# Designing a nanobody against a complex I assembly factor

An arginine stands out from a helix of the target, NADH dehydrogenase [ubiquinone] 1 alpha subcomplex assembly factor 3 from Pacificimonas, between hydrophobic patches formed by that helix and neighbouring strands. The structures and outcomes described here are a model's predictions, plausible but untested by experiment.

Target, possibly a single domain: MGLQKADAPDGAKLIAGLRGDRFVADGEARAGAFLIWPDGIADVALDDIAALDERVLAPILELDPPRDVILIGSGAAMAWPNMDVLAALRERGLGPEVMDSRAAARTYNLLVAEDRAIAALILPLR

Starting nanobody: QVQLVESGGGLVQAGGSLRLSCAASGSISGIVSSGWYRQAPGKERELVAAIELLGRIKYADSVKGRFTISRDNAKNTVYLQMNSLKPEDTAVYYCNFRVWLDGFSPNDIGDYWGKGTPVTVSS

All mutations are in the binder, and numbering is sequential along each chain rather than by an antibody scheme. Initially, the binder's CDR3 loop wraps around the target's Arg106 and Leu110, while CDR2 lays Leu53 and Leu54 on an adjoining patch. Each variant is compared with the working design, the best so far.

## 1. What does p.Leu54Tyr/p.Gly103Gln/p.Pro106Phe do?

Computed binding goes down sharply. The binder shifts, and its new Phe106 takes over the target's Gly17 and Phe23 from its own Phe104. Gln103 lacks glycine's backbone hydrogen bond to the target's Arg106, and Tyr54 trades the target's Val69 for Leu71, Met99 and Thr107. The rings may compete for one site, but no mutation can be blamed alone.

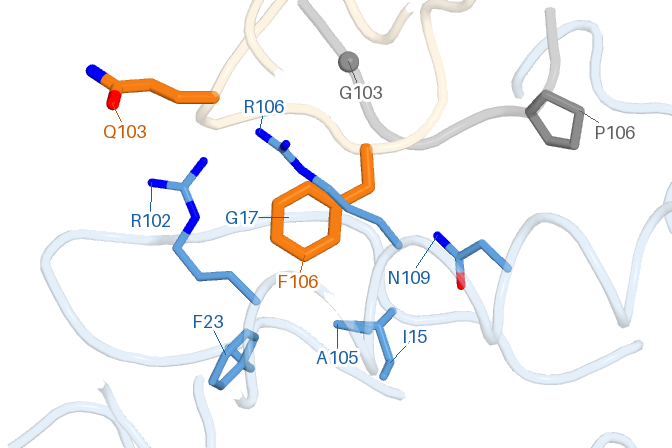
p.Pro106Phe/p.Gly103Gln near the target's Gly17, Phe23 and Arg106, with the old binder laid onto the new pose, old side chains gray, new ones orange and target residues blue. In every panel, a dashed line is a polar contact in that particular model; the description keeps to bonds found in a majority of the models.

## 2. How does p.Trp100Phe/p.Gly103Asp/p.Ile109Thr fare?

This CDR3 combination is predicted to be very harmful. Phe100 keeps tryptophan's partners, the target's Arg106 and Leu110, but the smaller, polar Thr109 only grazes Leu110. Asp103 hardly reaches Arg106 despite their opposite charges, and the backbone hydrogen bonds from binder positions 103 and 104 disappear.

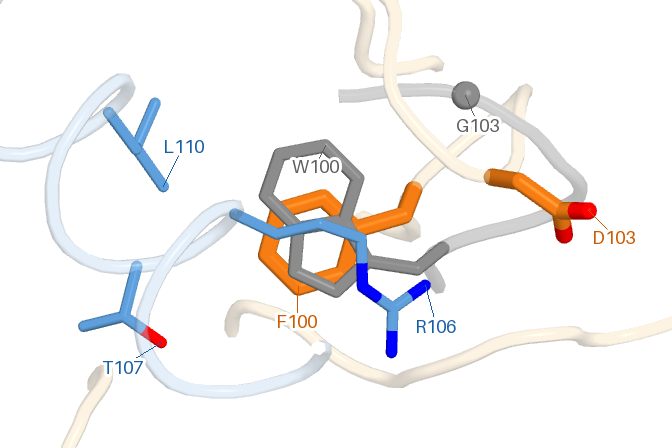
p.Trp100Phe/p.Gly103Asp beside the target's Arg106, Thr107 and Leu110.

## 3. Does p.Ser29Asn matter, over in CDR1?

It is predicted to strengthen binding, and it enters the working design. Both small polar side chains merely brush the target's Arg106, and the binder's Pro106 leaves the target's Ala6. These contacts do not explain the gain.

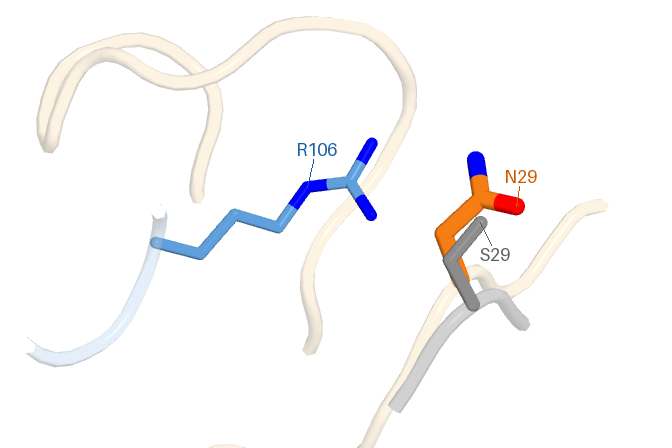
p.Ser29Asn beside the target's Arg106.

## 4. What follows from p.Ile109Phe in CDR3?

Computed binding goes down. Isoleucine rests on the target's Leu110, whereas the ring lies against the target's Lys5. The binder's Pro106 also leaves Leu110. New contacts with the target's Leu3 and Arg106 apparently cannot repay this loss of hydrophobic cover.

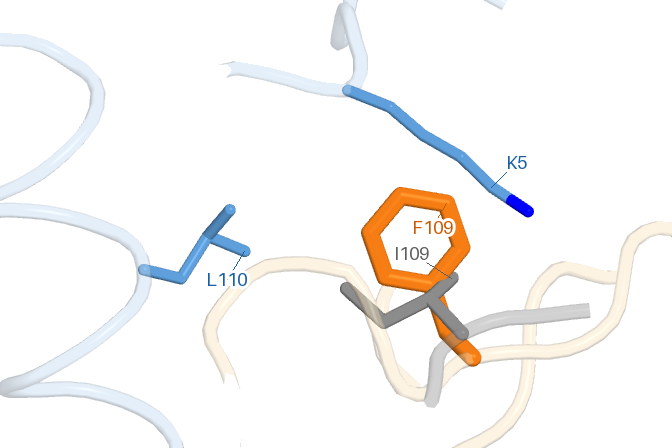
p.Ile109Phe with the target's Lys5 and Leu110.

## 5. How does CDR2 take p.Leu54Arg?

The mutation is predicted to weaken binding greatly. Leucine lies against the target's Val69 and Glu97. Arginine forms a salt bridge with Glu97, but gives up Val69 and comes close to the target's positive Arg116. The binder's Leu53 also loses the target's Thr107 and Leu111. Repulsion and lost packing probably outweigh the ion pair.

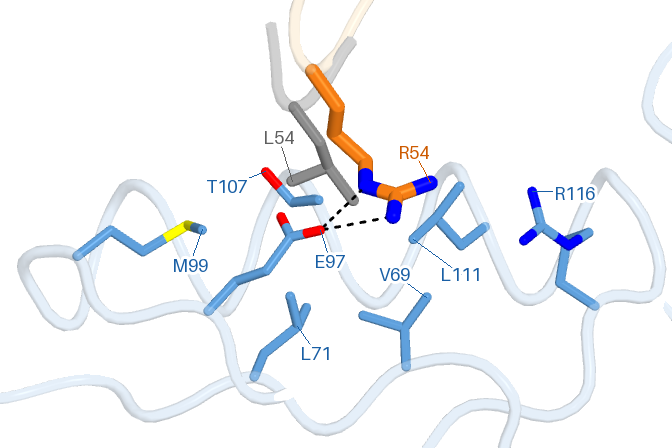
p.Leu54Arg among the target's Val69, Glu97 and Arg116.

## 6. What about p.Asn29Lys/p.Gly103Arg/p.Phe104Leu?

Together they are predicted to be strongly harmful, and the binder moves. Phe104 fills a pocket lined by the target's Gly17, Leu18, Phe23, Arg102, Ala105 and Arg106, while leucine reaches only Leu18 and Arg102. Lys29 and Arg103 bring positive charge near Arg106, and the hydrogen bond from position 103 is lost. Any of these changes could contribute.

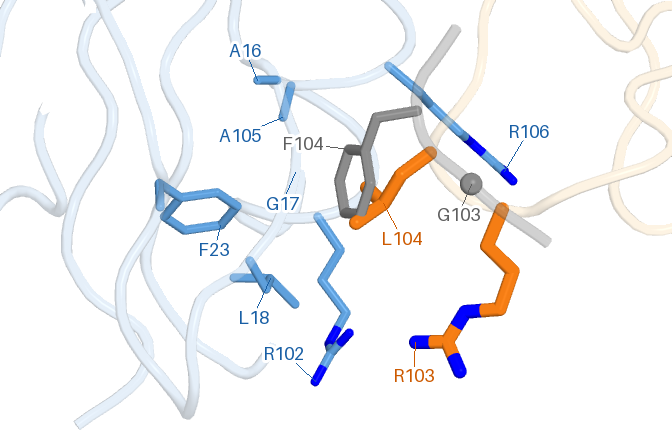
p.Phe104Leu/p.Gly103Arg near the target's Leu18, Phe23, Arg102 and Arg106.

## 7. Where does p.Leu54Val lead?

Computed binding drops, though less than with arginine. Valine still meets the target's Val69 and Glu97, but the binder's Leu53 loses the target's Leu111, and its Pro106 loses the target's Asn109. Leucine's extra length may help seat the surrounding residues.

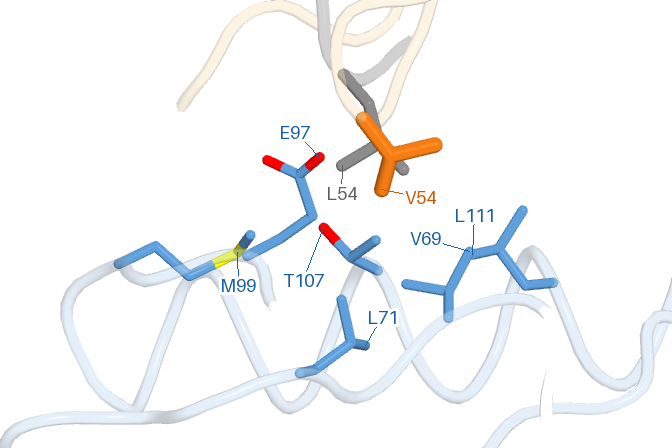
p.Leu54Val beside the target's Val69, Glu97 and Leu111.

## 8. What is the effect of p.Gly103Ala?

One added methyl group is predicted to weaken binding severely. The backbone hydrogen bond to the target's Arg106 survives, but the binder repositions. Its Phe104 loses both its packing against Arg106 and its hydrogen bond to the target's Asn109. Glycine probably permits a turn or close approach that side chains obstruct, which would also fit the glutamine, aspartate and arginine variants.

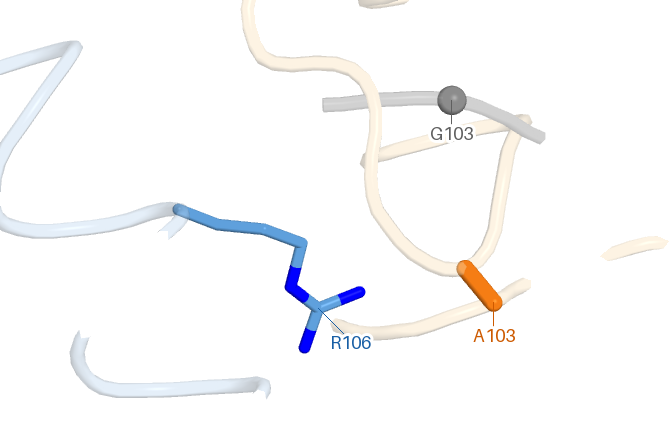
p.Gly103Ala beside the target's Arg106, with the old binder laid onto the new pose.

## 9. How does p.Asn107Tyr change things?

This CDR3 mutation is predicted to be harmful. Asparagine scarcely meets the target's Lys5, whereas tyrosine packs against it and hydrogen-bonds to the backbone of the target's Ala8. Other binder residues gain contacts too, so the contacts leave the decline unexplained.

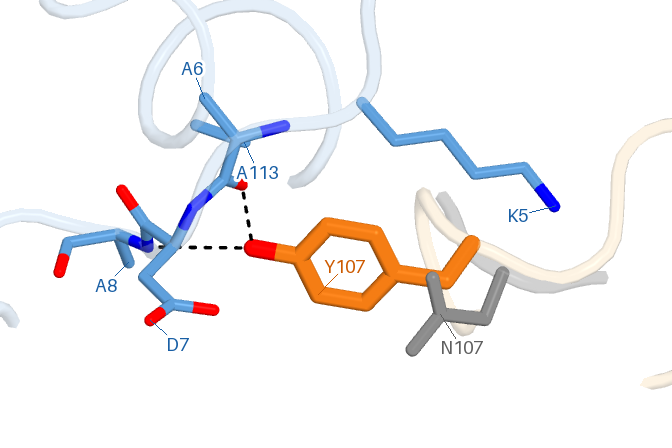
p.Asn107Tyr near the target's Lys5 and Ala8.

## 10. What comes of p.Val32Leu/p.Leu101Phe/p.Gly103Leu?

Computed binding falls steeply, and the model cannot place the binder reliably. Before mutation, Val32 in CDR1 only skims the target's Leu110, and Leu101 in CDR3 skims the target's Arg106. Both become bulkier, but losing Gly103 is a likely contributor, given the alanine result.

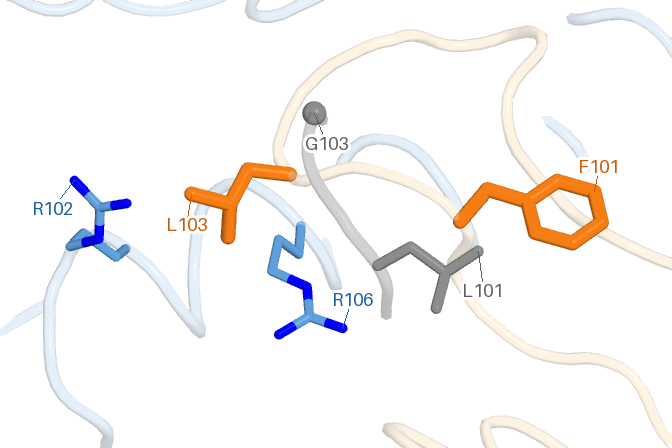
p.Gly103Leu/p.Leu101Phe with the target's Arg102 and Arg106.

## 11. And p.Val32Lys/p.Leu101Val/p.Pro106Asn?

The set is predicted to weaken binding substantially. Asn106 replaces proline's packing on the target's Asn109 with hydrogen bonds to the backbone there and at Leu110, while Val101 makes no lasting contact. Lys32 and Asn106 lie against the target's Leu110, but the binder's Trp100 and Ile109 leave it. Polar neighbours may suit this leucine poorly, and proline's rigidity may be missed.

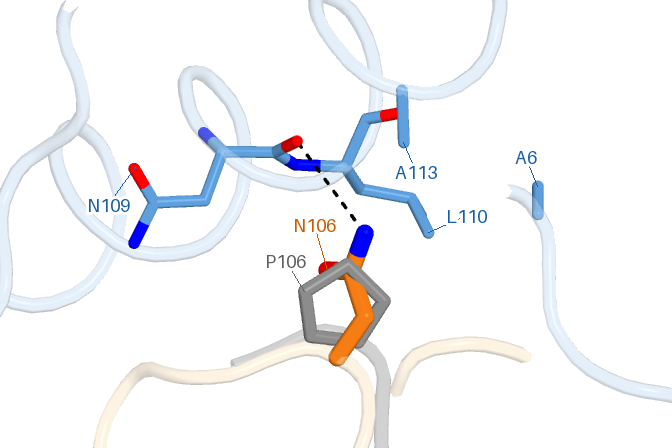
p.Pro106Asn beside the target's Asn109 and Leu110.

## 12. What happens with p.Val32Phe/p.Trp100Tyr/p.Phe104Tyr?

A large fall in binding is predicted, with no dependable placement from which to read new contacts. The mutations alter both the pocket ring and the binder residues near the target's Leu110. Crowding is possible, but their separate effects are unknown.

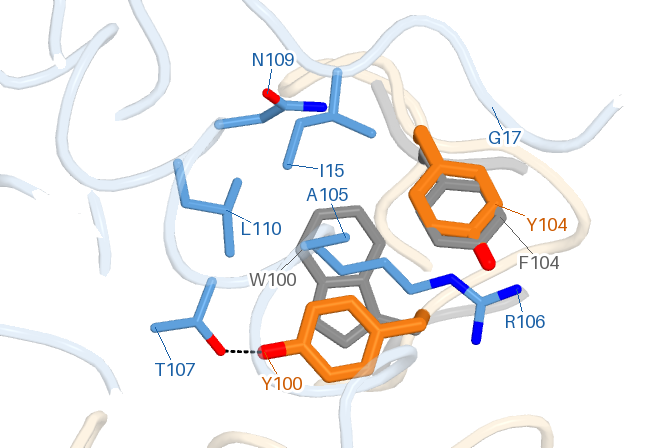
p.Phe104Tyr/p.Trp100Tyr with the target's Gly17, Arg106 and Leu110.

## 13. How does the pocket respond to p.Phe104His?

Computed binding goes far down. Histidine abandons the pocket for the target's Leu3 as the binder shifts, and Gly103 loses its hydrogen bond to the target's Arg106. A salt bridge appears between the binder's Arg98 and the target's Glu114, yet does not compensate. The smaller, more polar ring seems a poor match for the pocket's hydrophobic lining.

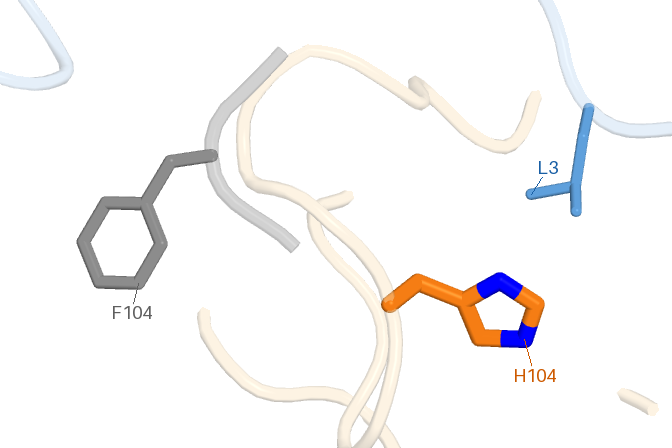
p.Phe104His and the target's Leu3, with the old binder laid onto the new pose.

## 14. What does p.Leu53Phe bring to CDR2?

Weaker binding is predicted. The ring keeps leucine's partners, the target's Thr107, Leu110 and Leu111. However, the binder's Trp100 loses Leu110, and its Pro106 loses the target's Asn109, suggesting that extra bulk here nudges CDR3 away from the helix.

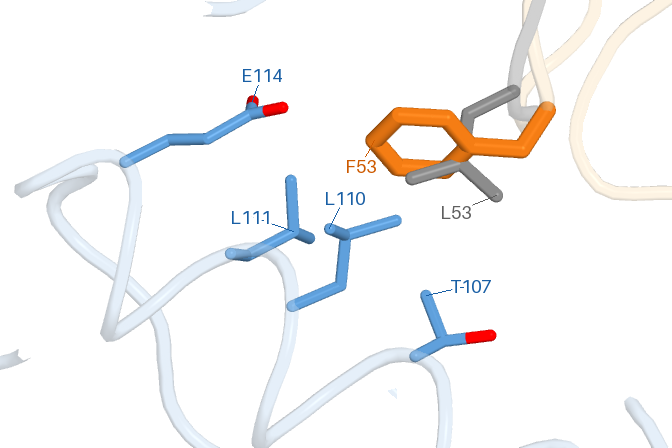
p.Leu53Phe against the target's Thr107, Leu110 and Leu111.

## 15. How does p.Asn29Tyr/p.Leu54Pro/p.Trp100Asp turn out?

It is predicted to be highly harmful, and no trustworthy arrangement emerges. Tyrosine enlarges a peripheral CDR1 residue, proline constrains CDR2, and aspartate replaces the broad ring covering the target's Arg106 and Leu110. Lost hydrophobic packing is a plausible cause, though no mutation is isolated.

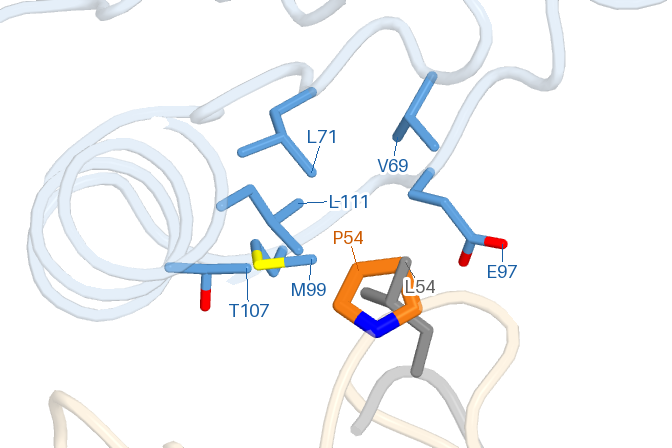
p.Leu54Pro with the target's Val69, Glu97 and Met99.

## 16. What does p.Asn29Glu/p.Leu53Ile/p.Phe104Tyr do?

Computed binding goes up, and all three mutations join the working design. Glu29 now packs against the target's Arg106, where its negative charge may help, although no salt bridge is seen. Ile53 keeps the target's Thr107 and Leu110 but releases Leu111. Tyr104 preserves phenylalanine's pocket contacts and backbone hydrogen bond, so its hydroxyl alone is unlikely to explain variant 12. The credit cannot be divided among them.

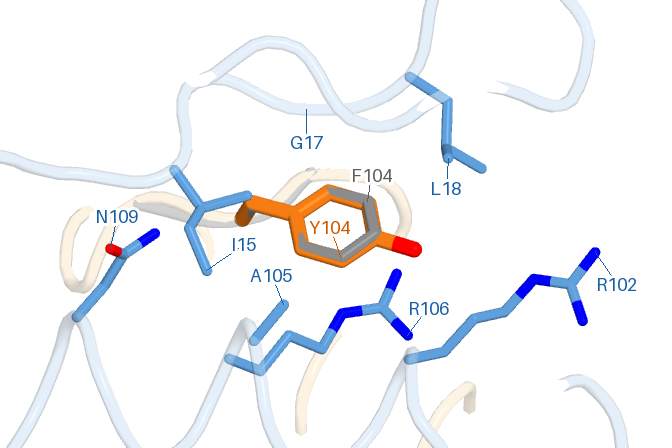
p.Phe104Tyr among the target's Gly17, Leu18, Arg102, Arg106 and Asn109.

## 17. Does p.Asp102Glu make a difference?

It is predicted to be harmless but no help, so the working design keeps aspartate. Either acid, at this CDR3 position, makes only glancing contact with the target's Arg106, and the added length finds no new partner.

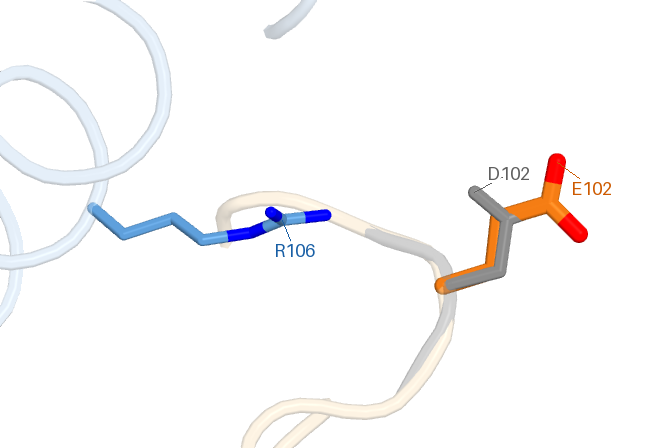
p.Asp102Glu beside the target's Arg106.

## What this target wants

Variant 16 is the best design overall, differing from the start by p.Ser29Glu/p.Leu53Ile/p.Phe104Tyr. It is predicted to bind more strongly than the starting nanobody, with moderate confidence in the modelled interface.

Final nanobody: QVQLVESGGGLVQAGGSLRLSCAASGSIEGIVSSGWYRQAPGKERELVAAIEILGRIKYADSVKGRFTISRDNAKNTVYLQMNSLKPEDTAVYYCNFRVWLDGYSPNDIGDYWGKGTPVTVSS

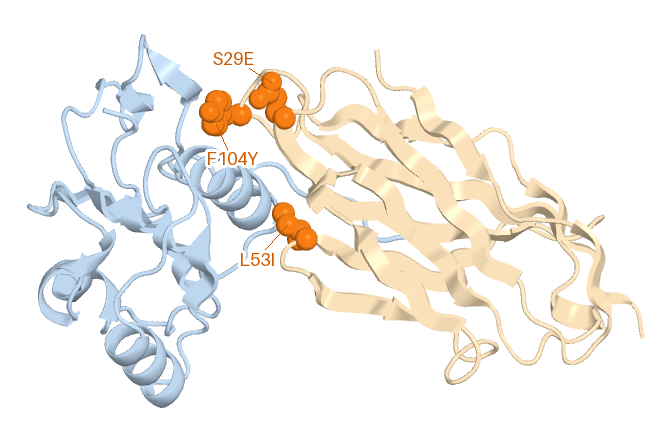
The whole final complex, with the target pale blue, the binder pale orange and side chains that differ from the start as orange spheres.

The predictions favor phenylalanine or tyrosine at binder position 104, filling the pocket between the target's Phe23 and Arg106, with glycine just before it. The backbone at these positions hydrogen-bonds to the target's Arg106 and Asn109. They also favor keeping the binder's Trp100, Pro106 and Ile109 as hydrophobic cover for the target's Leu110, although the first two were only changed in combinations. CDR2 does best with leucine or isoleucine at 53 and leucine at 54, while position 29 accepts asparagine or glutamate beside the target's Arg106.

On the same predictions, avoid a side chain at binder position 103, histidine at 104, arginine or valine at 54, and aromatic rings at 53, 107 or 109. Be wary of any new salt bridge or hydrogen bond that comes at the cost of hydrophobic packing.